Biochemist: How does a nanobody grip a surface where isoleucines lie among lysines, arginine and carboxylates? That is the problem on co-chaperonin GroES from Candidatus Kaiserbacteria.

The target is: MKNATKKEIGIIPLGDRVLVRPLSEQELSTASSLGIILPDAAKKAQTGQGEVIAVGAGKTLDSGEKVAAPVAAGDRVLYSKYSYEEVSADGIDYHILSADNLLAVFK

The starting nanobody is: QVQLQESGGGLVQPGGSLRLSCAASGSVSGIYARGWYRQPPGKQREWVATIFSTGFTNYADSVKGRFAISRDNAKNTVYLQMNDLKPEDTAVYYCNAEAGTLSSWGQGTQVTVSS

Structural biologist: All structures and binding outcomes here are computed, not measured. Numbering is sequential along each chain, not by an antibody scheme. Each round modifies the best design so far, the reference.

Biochemist: Up, down or flat: what does T54S+F56L do to binding?

Structural biologist: Sharply down, by prediction. In CDR2, T54 hydrogen-bonds to target E27, and F56 rests on target S24, Q26 and E27. Both shrink, and the variant has no reliable placement, but neither can be blamed alone.

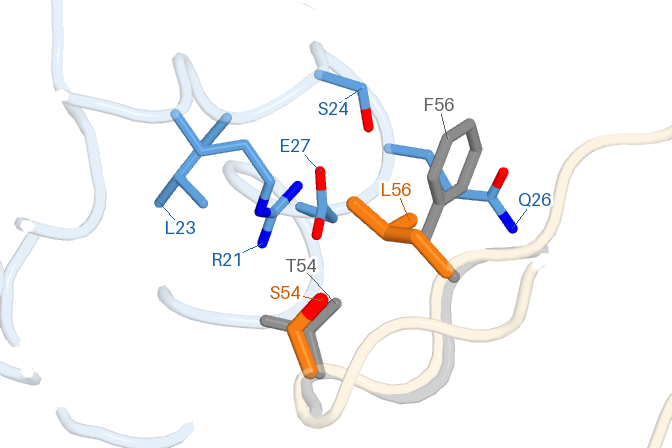
T54S+F56L on the earlier pose, with old side chains gray, new ones orange, and target residues, including S24, Q26 and E27, blue. Only one of the repeated predictions is pictured each time, with dashes for its possible hydrogen bonds; some don't hold up in repeat predictions, and the text doesn't count them.

Biochemist: True or false: N58F boosts affinity.

Structural biologist: False; predicted affinity plunges. N58 in CDR2 only grazes target G91. A ring may not fit there, though no dependable structure shows why.

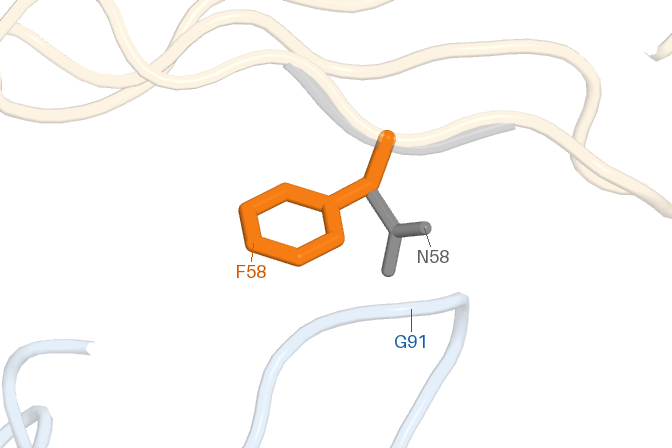
N58F on the earlier pose, near target G91.

Biochemist: After T54R, does binding go down?

Structural biologist: Yes, steeply, in the model. Arginine might seem to suit target E27, yet no convincing complex forms. Perhaps it is too long to replace threonine's close hydrogen bond.

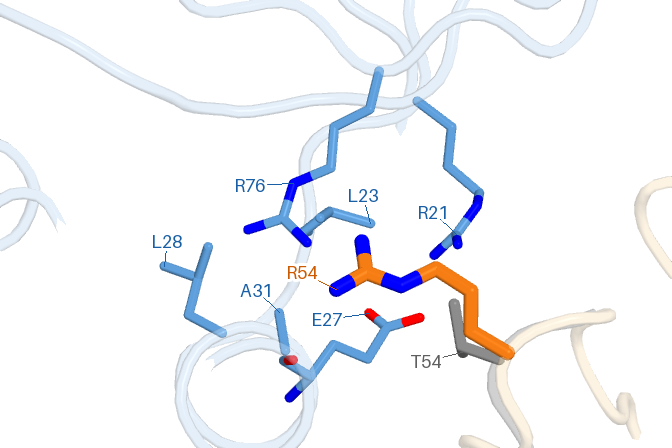
T54R on the earlier pose, near target R21, E27 and R76.

Biochemist: Y32F: keep or toss?

Structural biologist: Toss; predicted binding is far worse. Y32 in CDR1 lies against target R21, I53, I92 and Y94, hydrogen-bonding to the last. Removing just the hydroxyl leaves docking uncertain, suggesting that this bond anchors the ring.

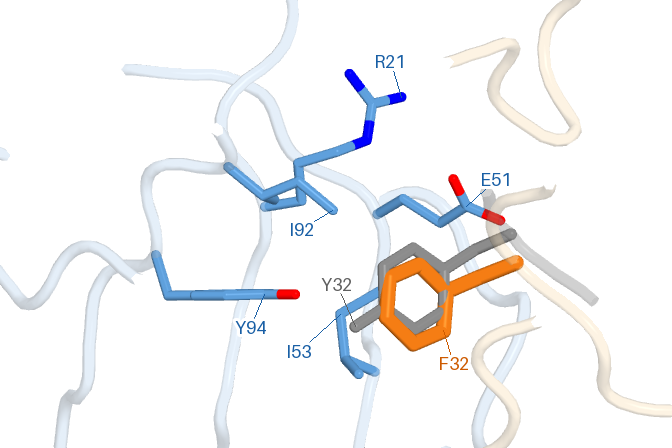
Y32F among target R21, I53, I92 and Y94.

Biochemist: Your call on F56I: keep, cut or indifferent?

Structural biologist: Indifferent; computed binding is about level. Isoleucine loses target S24 but retains Q26 and E27, while binder Q3 and L102 pick up target T5 and K7, respectively. The ring seems dispensable, but the reference stands.

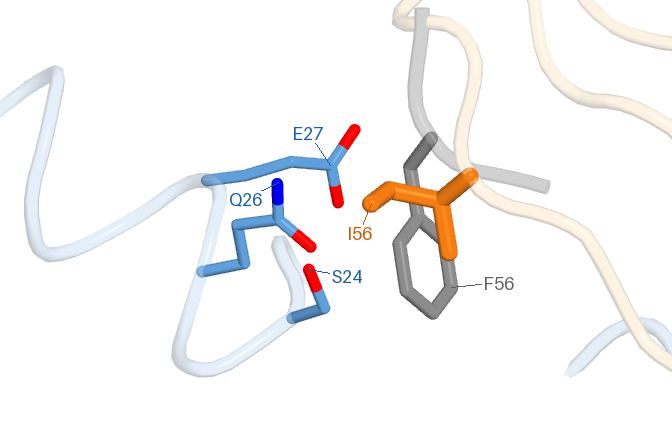
F56I beside target S24, Q26 and E27.

Biochemist: With G100P+T101S, would binding get stronger?

Structural biologist: No, it is predicted to weaken greatly, with no trustworthy pose. In CDR3, G100 brushes target I53, while T101 pairs backbones with target G10 and touches I12. Proline could distort that pairing, and serine sheds a methyl group.

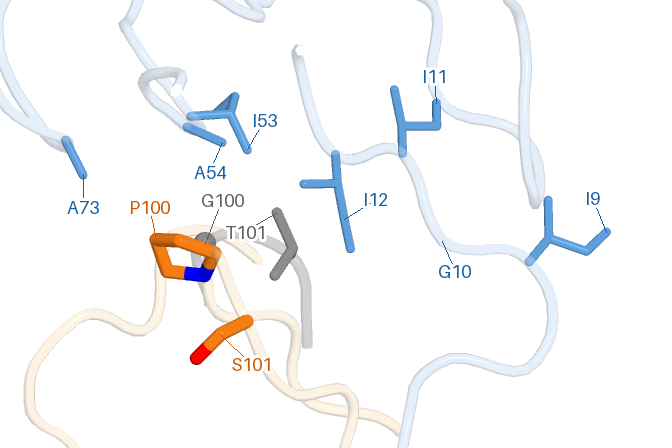
G100P+T101S near target G10, I12 and I53.

Biochemist: Up, down or flat for E98F?

Structural biologist: Up, by prediction. This CDR3 glutamate hardly reaches target I92; phenylalanine contacts target I9, D90 and I92, plausibly covering greasy surface. The binder shifts, and its T101 trades target G10 and I12 for E8 and I9. This becomes the reference.

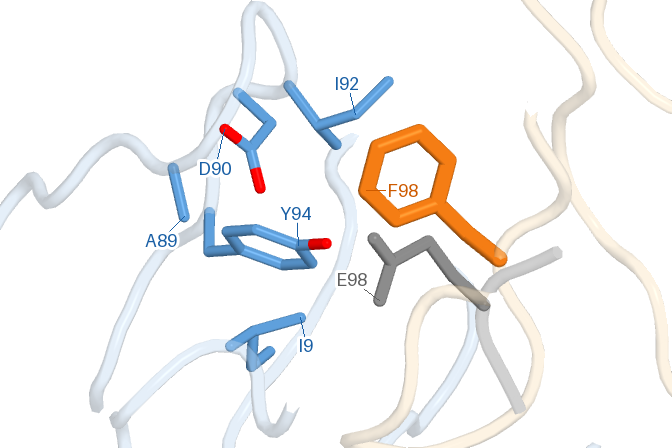
E98F among target I9, D90 and I92.

Biochemist: True or false: S103N raises affinity.

Structural biologist: False; modelled affinity falls sharply. Asparagine keeps the backbone pairing with target K7 but swaps serine's additional bond to that backbone for one to target D90. Binder T101 also loses packing against target I9, so the strand may sit less snugly.

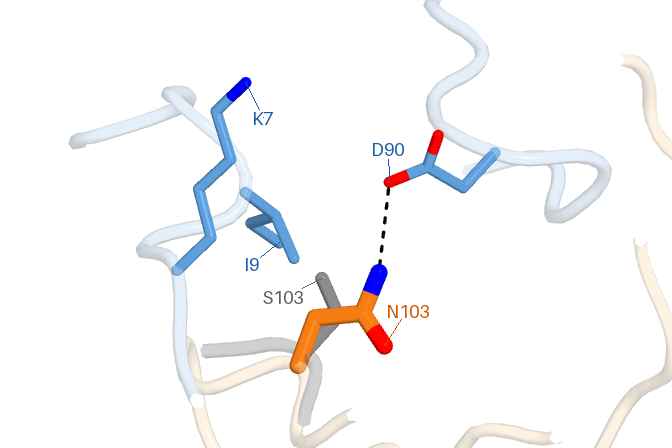
S103N near target K7, I9 and D90.

Biochemist: Does binding drop after F52Y+T101R?

Structural biologist: Yes, the predicted drop is large. Tyrosine preserves F52's contacts with target R21 and I92. Arginine reaches target I12 and A54 but gives up the E8 hydrogen bond and I9 packing. Either substitution could be responsible.

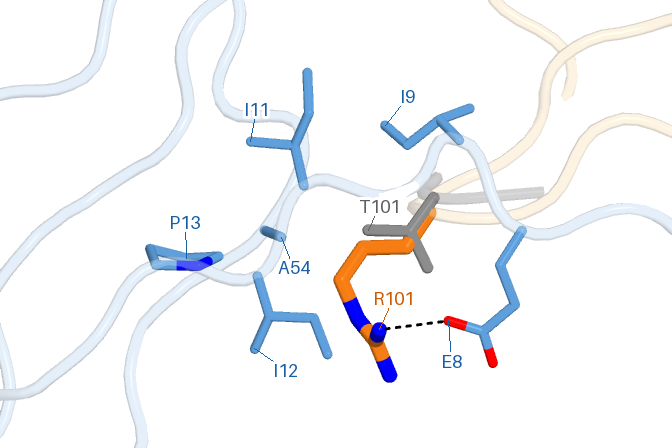
T101R near target E8, I9, I12 and A54.

Biochemist: Keep or toss Y32L+T50G+S104L?

Structural biologist: Toss; expected binding is much weaker, with no credible docking. Binder T50 and S104 only skim the target, so losing Y32's bond to target Y94 is my main suspect.

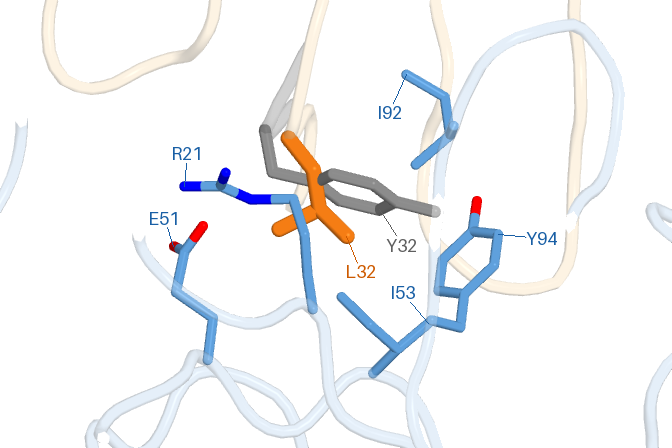
Y32L on the earlier pose, near target R21, I53 and Y94.

Biochemist: Keep, cut or indifferent on F52N?

Structural biologist: Cut; predicted binding worsens. The ring lies against target R21 and I92, whereas the small, polar asparagine finds no lasting partner. The binder shifts, and its Y32 lets go of target Y94.

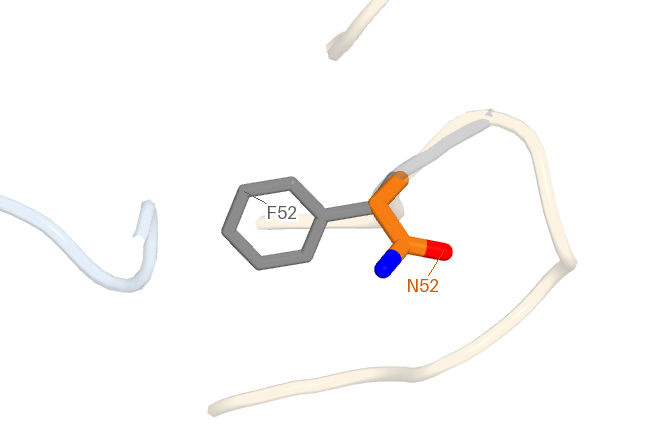
F52N with the old binder laid onto the new pose, and no target residue close enough to draw.

Biochemist: Would V28T+T101L strengthen binding?

Structural biologist: Yes, in the model, and both enter the reference. Position 28 in CDR1 makes no stable contact either way. Leucine loses the bond to target E8, keeps pairing with I9, and adds I12 and A54. That nonpolar fit may explain the gain, though it is not isolated.

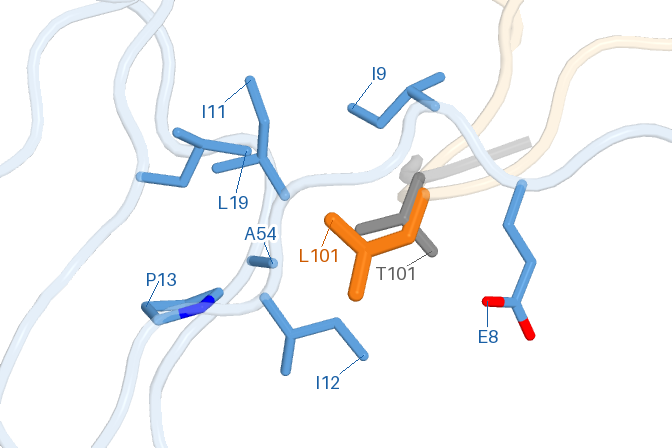
T101L among target I9, I12 and A54.

Biochemist: F98D+L101I: up, down or flat?

Structural biologist: Far down, as computed. Aspartate abandons target I9, D90 and I92 for a salt bridge with K7. Isoleucine's backbone pairs with target K7 instead of I9, and the shifted binder loses target Y94. A new salt bridge need not mean a better interface.

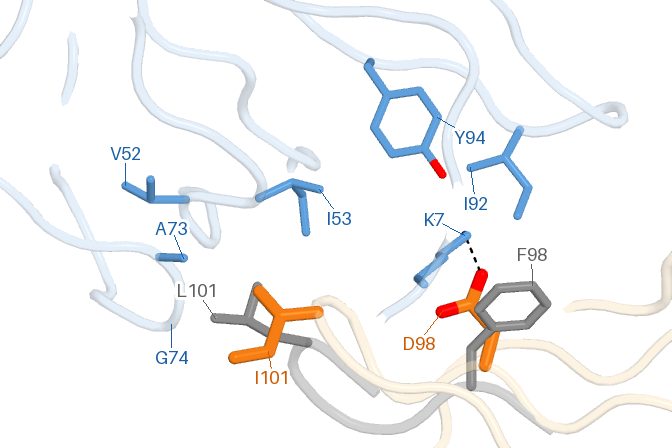
F98D+L101I, the old binder laid onto the new pose, near target K7, I53 and A73.

Biochemist: True or false: A33Y+S103Q+S104D improves affinity.

Structural biologist: False; predicted affinity is far lower, and placement is unreliable. Binder A33 just reaches target I92, S103 bonds to target K7, and S104 skims target T5 and K6. Larger side chains might crowd these spots, but the cause is unresolved.

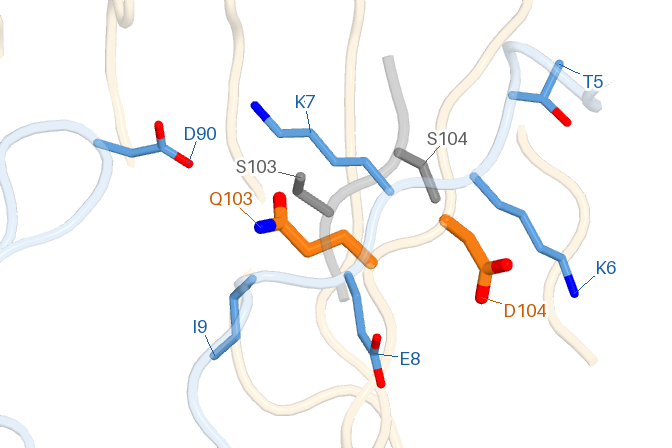
S103Q+S104D near target T5, K6, K7 and D90.

Biochemist: Does Y32F+F52V+F56Y lower binding?

Structural biologist: Yes, heavily, by prediction. F32 cannot hydrogen-bond to target Y94, V52 leaves target R21 and I92, and Y56 has no consistent partner. Binder T54 also loses target E27 as the pose moves, so CDR2 largely disengages.

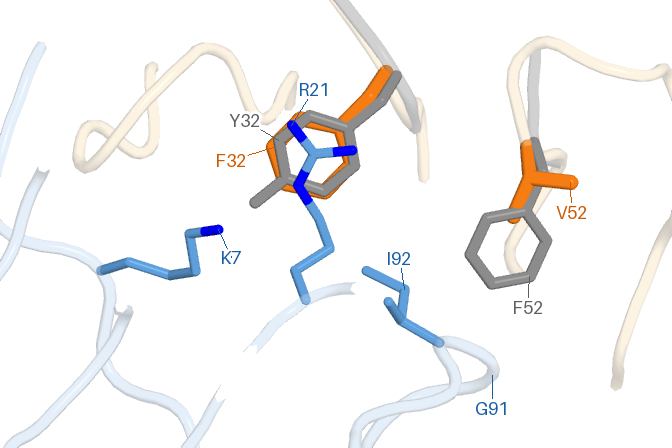
Y32F+F52V, the old binder laid onto the new pose, near target R21, G91 and I92.

Biochemist: F98N+G100F+S103N: keep or toss?

Structural biologist: Toss; modelled binding is far worse, with no settled pose. This removes the ring covering target I9 and I92, adds bulk near target I53, and repeats S103N, already unfavorable alone.

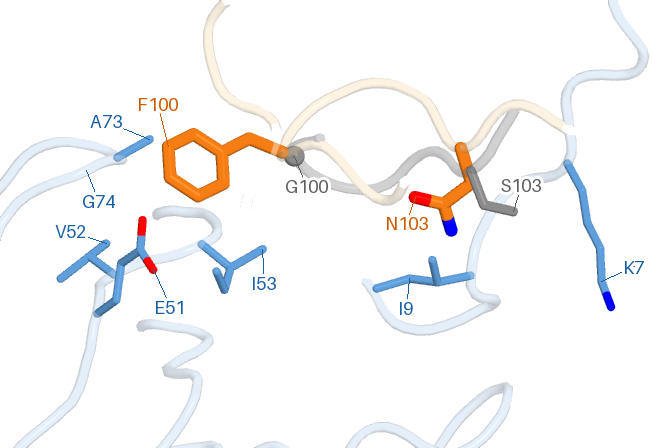
G100F+S103N on the earlier pose, near target K7, I9 and I53.

Biochemist: What is your call on F98E?

Structural biologist: Cut; predicted binding declines. Restoring glutamate loses the packing on target I9, D90 and I92. Framework Y37 and W47 form new bonds to target D90, apparently without compensating.

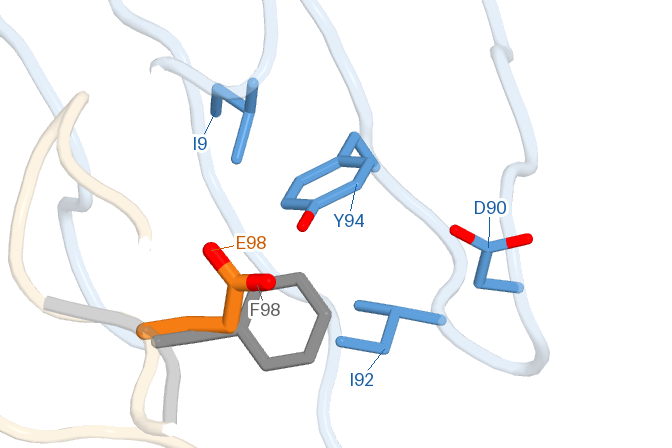
F98E near target I9, D90 and I92.

Biochemist: If the binder carried A99E+S103E+S104E, would it bind more strongly?

Structural biologist: Yes, it is predicted to, and all three join the reference. Position 99 still lacks a steady partner. E103 retains backbone pairing with target K7 and lies against K7, I9 and D90. E104 goes beyond serine's light touch, bonding to target T5 and contacting K6. The lysines may welcome these acids despite E103's closeness to the like-charged D90, but no single substitution earns the credit.

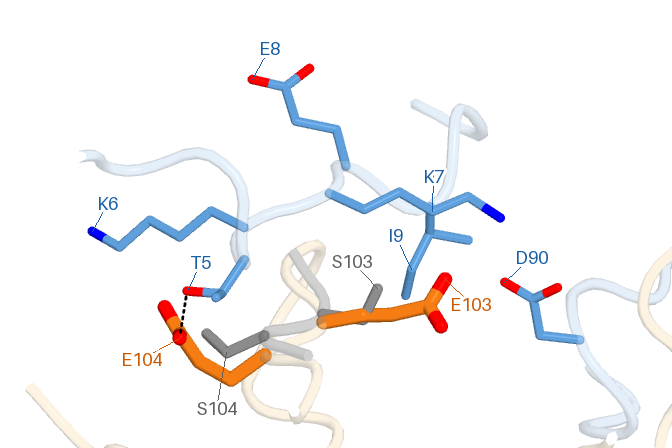
S103E+S104E beside target T5, K6, K7 and D90.

Biochemist: Up, down or flat with F56M+L101F?

Structural biologist: Far down, in the prediction, with no reliable complex. Phenylalanine may overfill leucine's spot on target I12 and A54, or flexible methionine may sit poorly on target Q26 and E27.

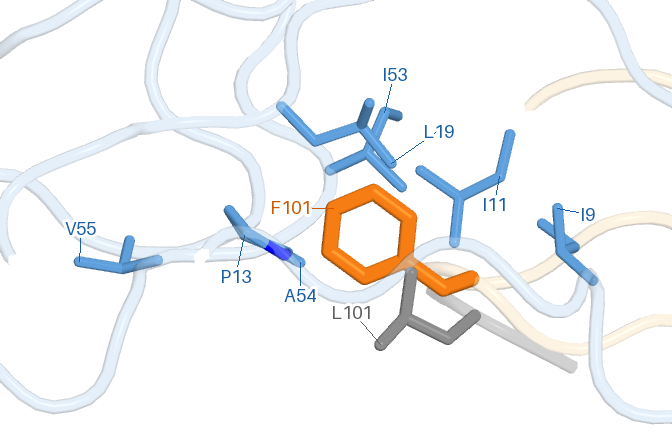
L101F on the earlier pose, near target I9, I11 and A54.

Biochemist: Which design is best overall?

Structural biologist: The one carrying V28T+E98F+A99E+T101L+S103E+S104E. Its predicted binding is far better than the start's, with moderate confidence in the interface.

Its sequence is: QVQLQESGGGLVQPGGSLRLSCAASGSTSGIYARGWYRQPPGKQREWVATIFSTGFTNYADSVKGRFAISRDNAKNTVYLQMNDLKPEDTAVYYCNAFEGLLEEWGQGTQVTVSS

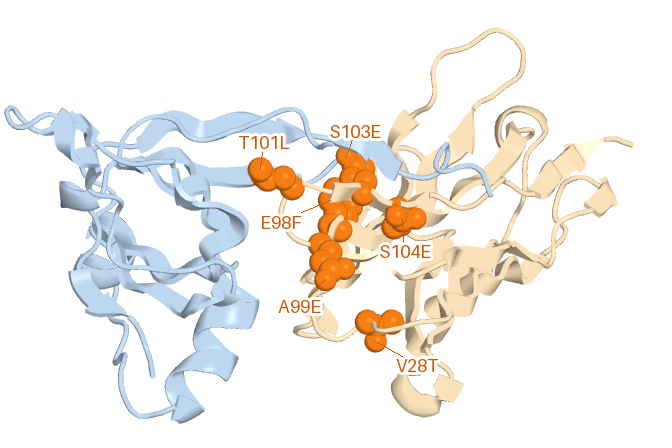
The final complex, target pale blue and binder pale orange, with side chains that differ from the start as orange spheres.

Biochemist: So what does this target want?

Structural biologist: The predictions favor tyrosine at binder position 32, bonding to target Y94, and phenylalanines at 52 and 98 around target I92. They favor threonine at 54 beside target E27, and phenylalanine or isoleucine at 56. Framework Y37 and W47 meet target D90 and G91.

They also favor a CDR3 that pairs backbones with target K7 and I9, with leucine at 101 and glutamates at 103 and 104 near the lysines, although those preferences come from combined substitutions. They argue against removing Y32's hydroxyl, against acids at 98, and against asparagine at 52 or 103, arginine at 54 and phenylalanine at 58.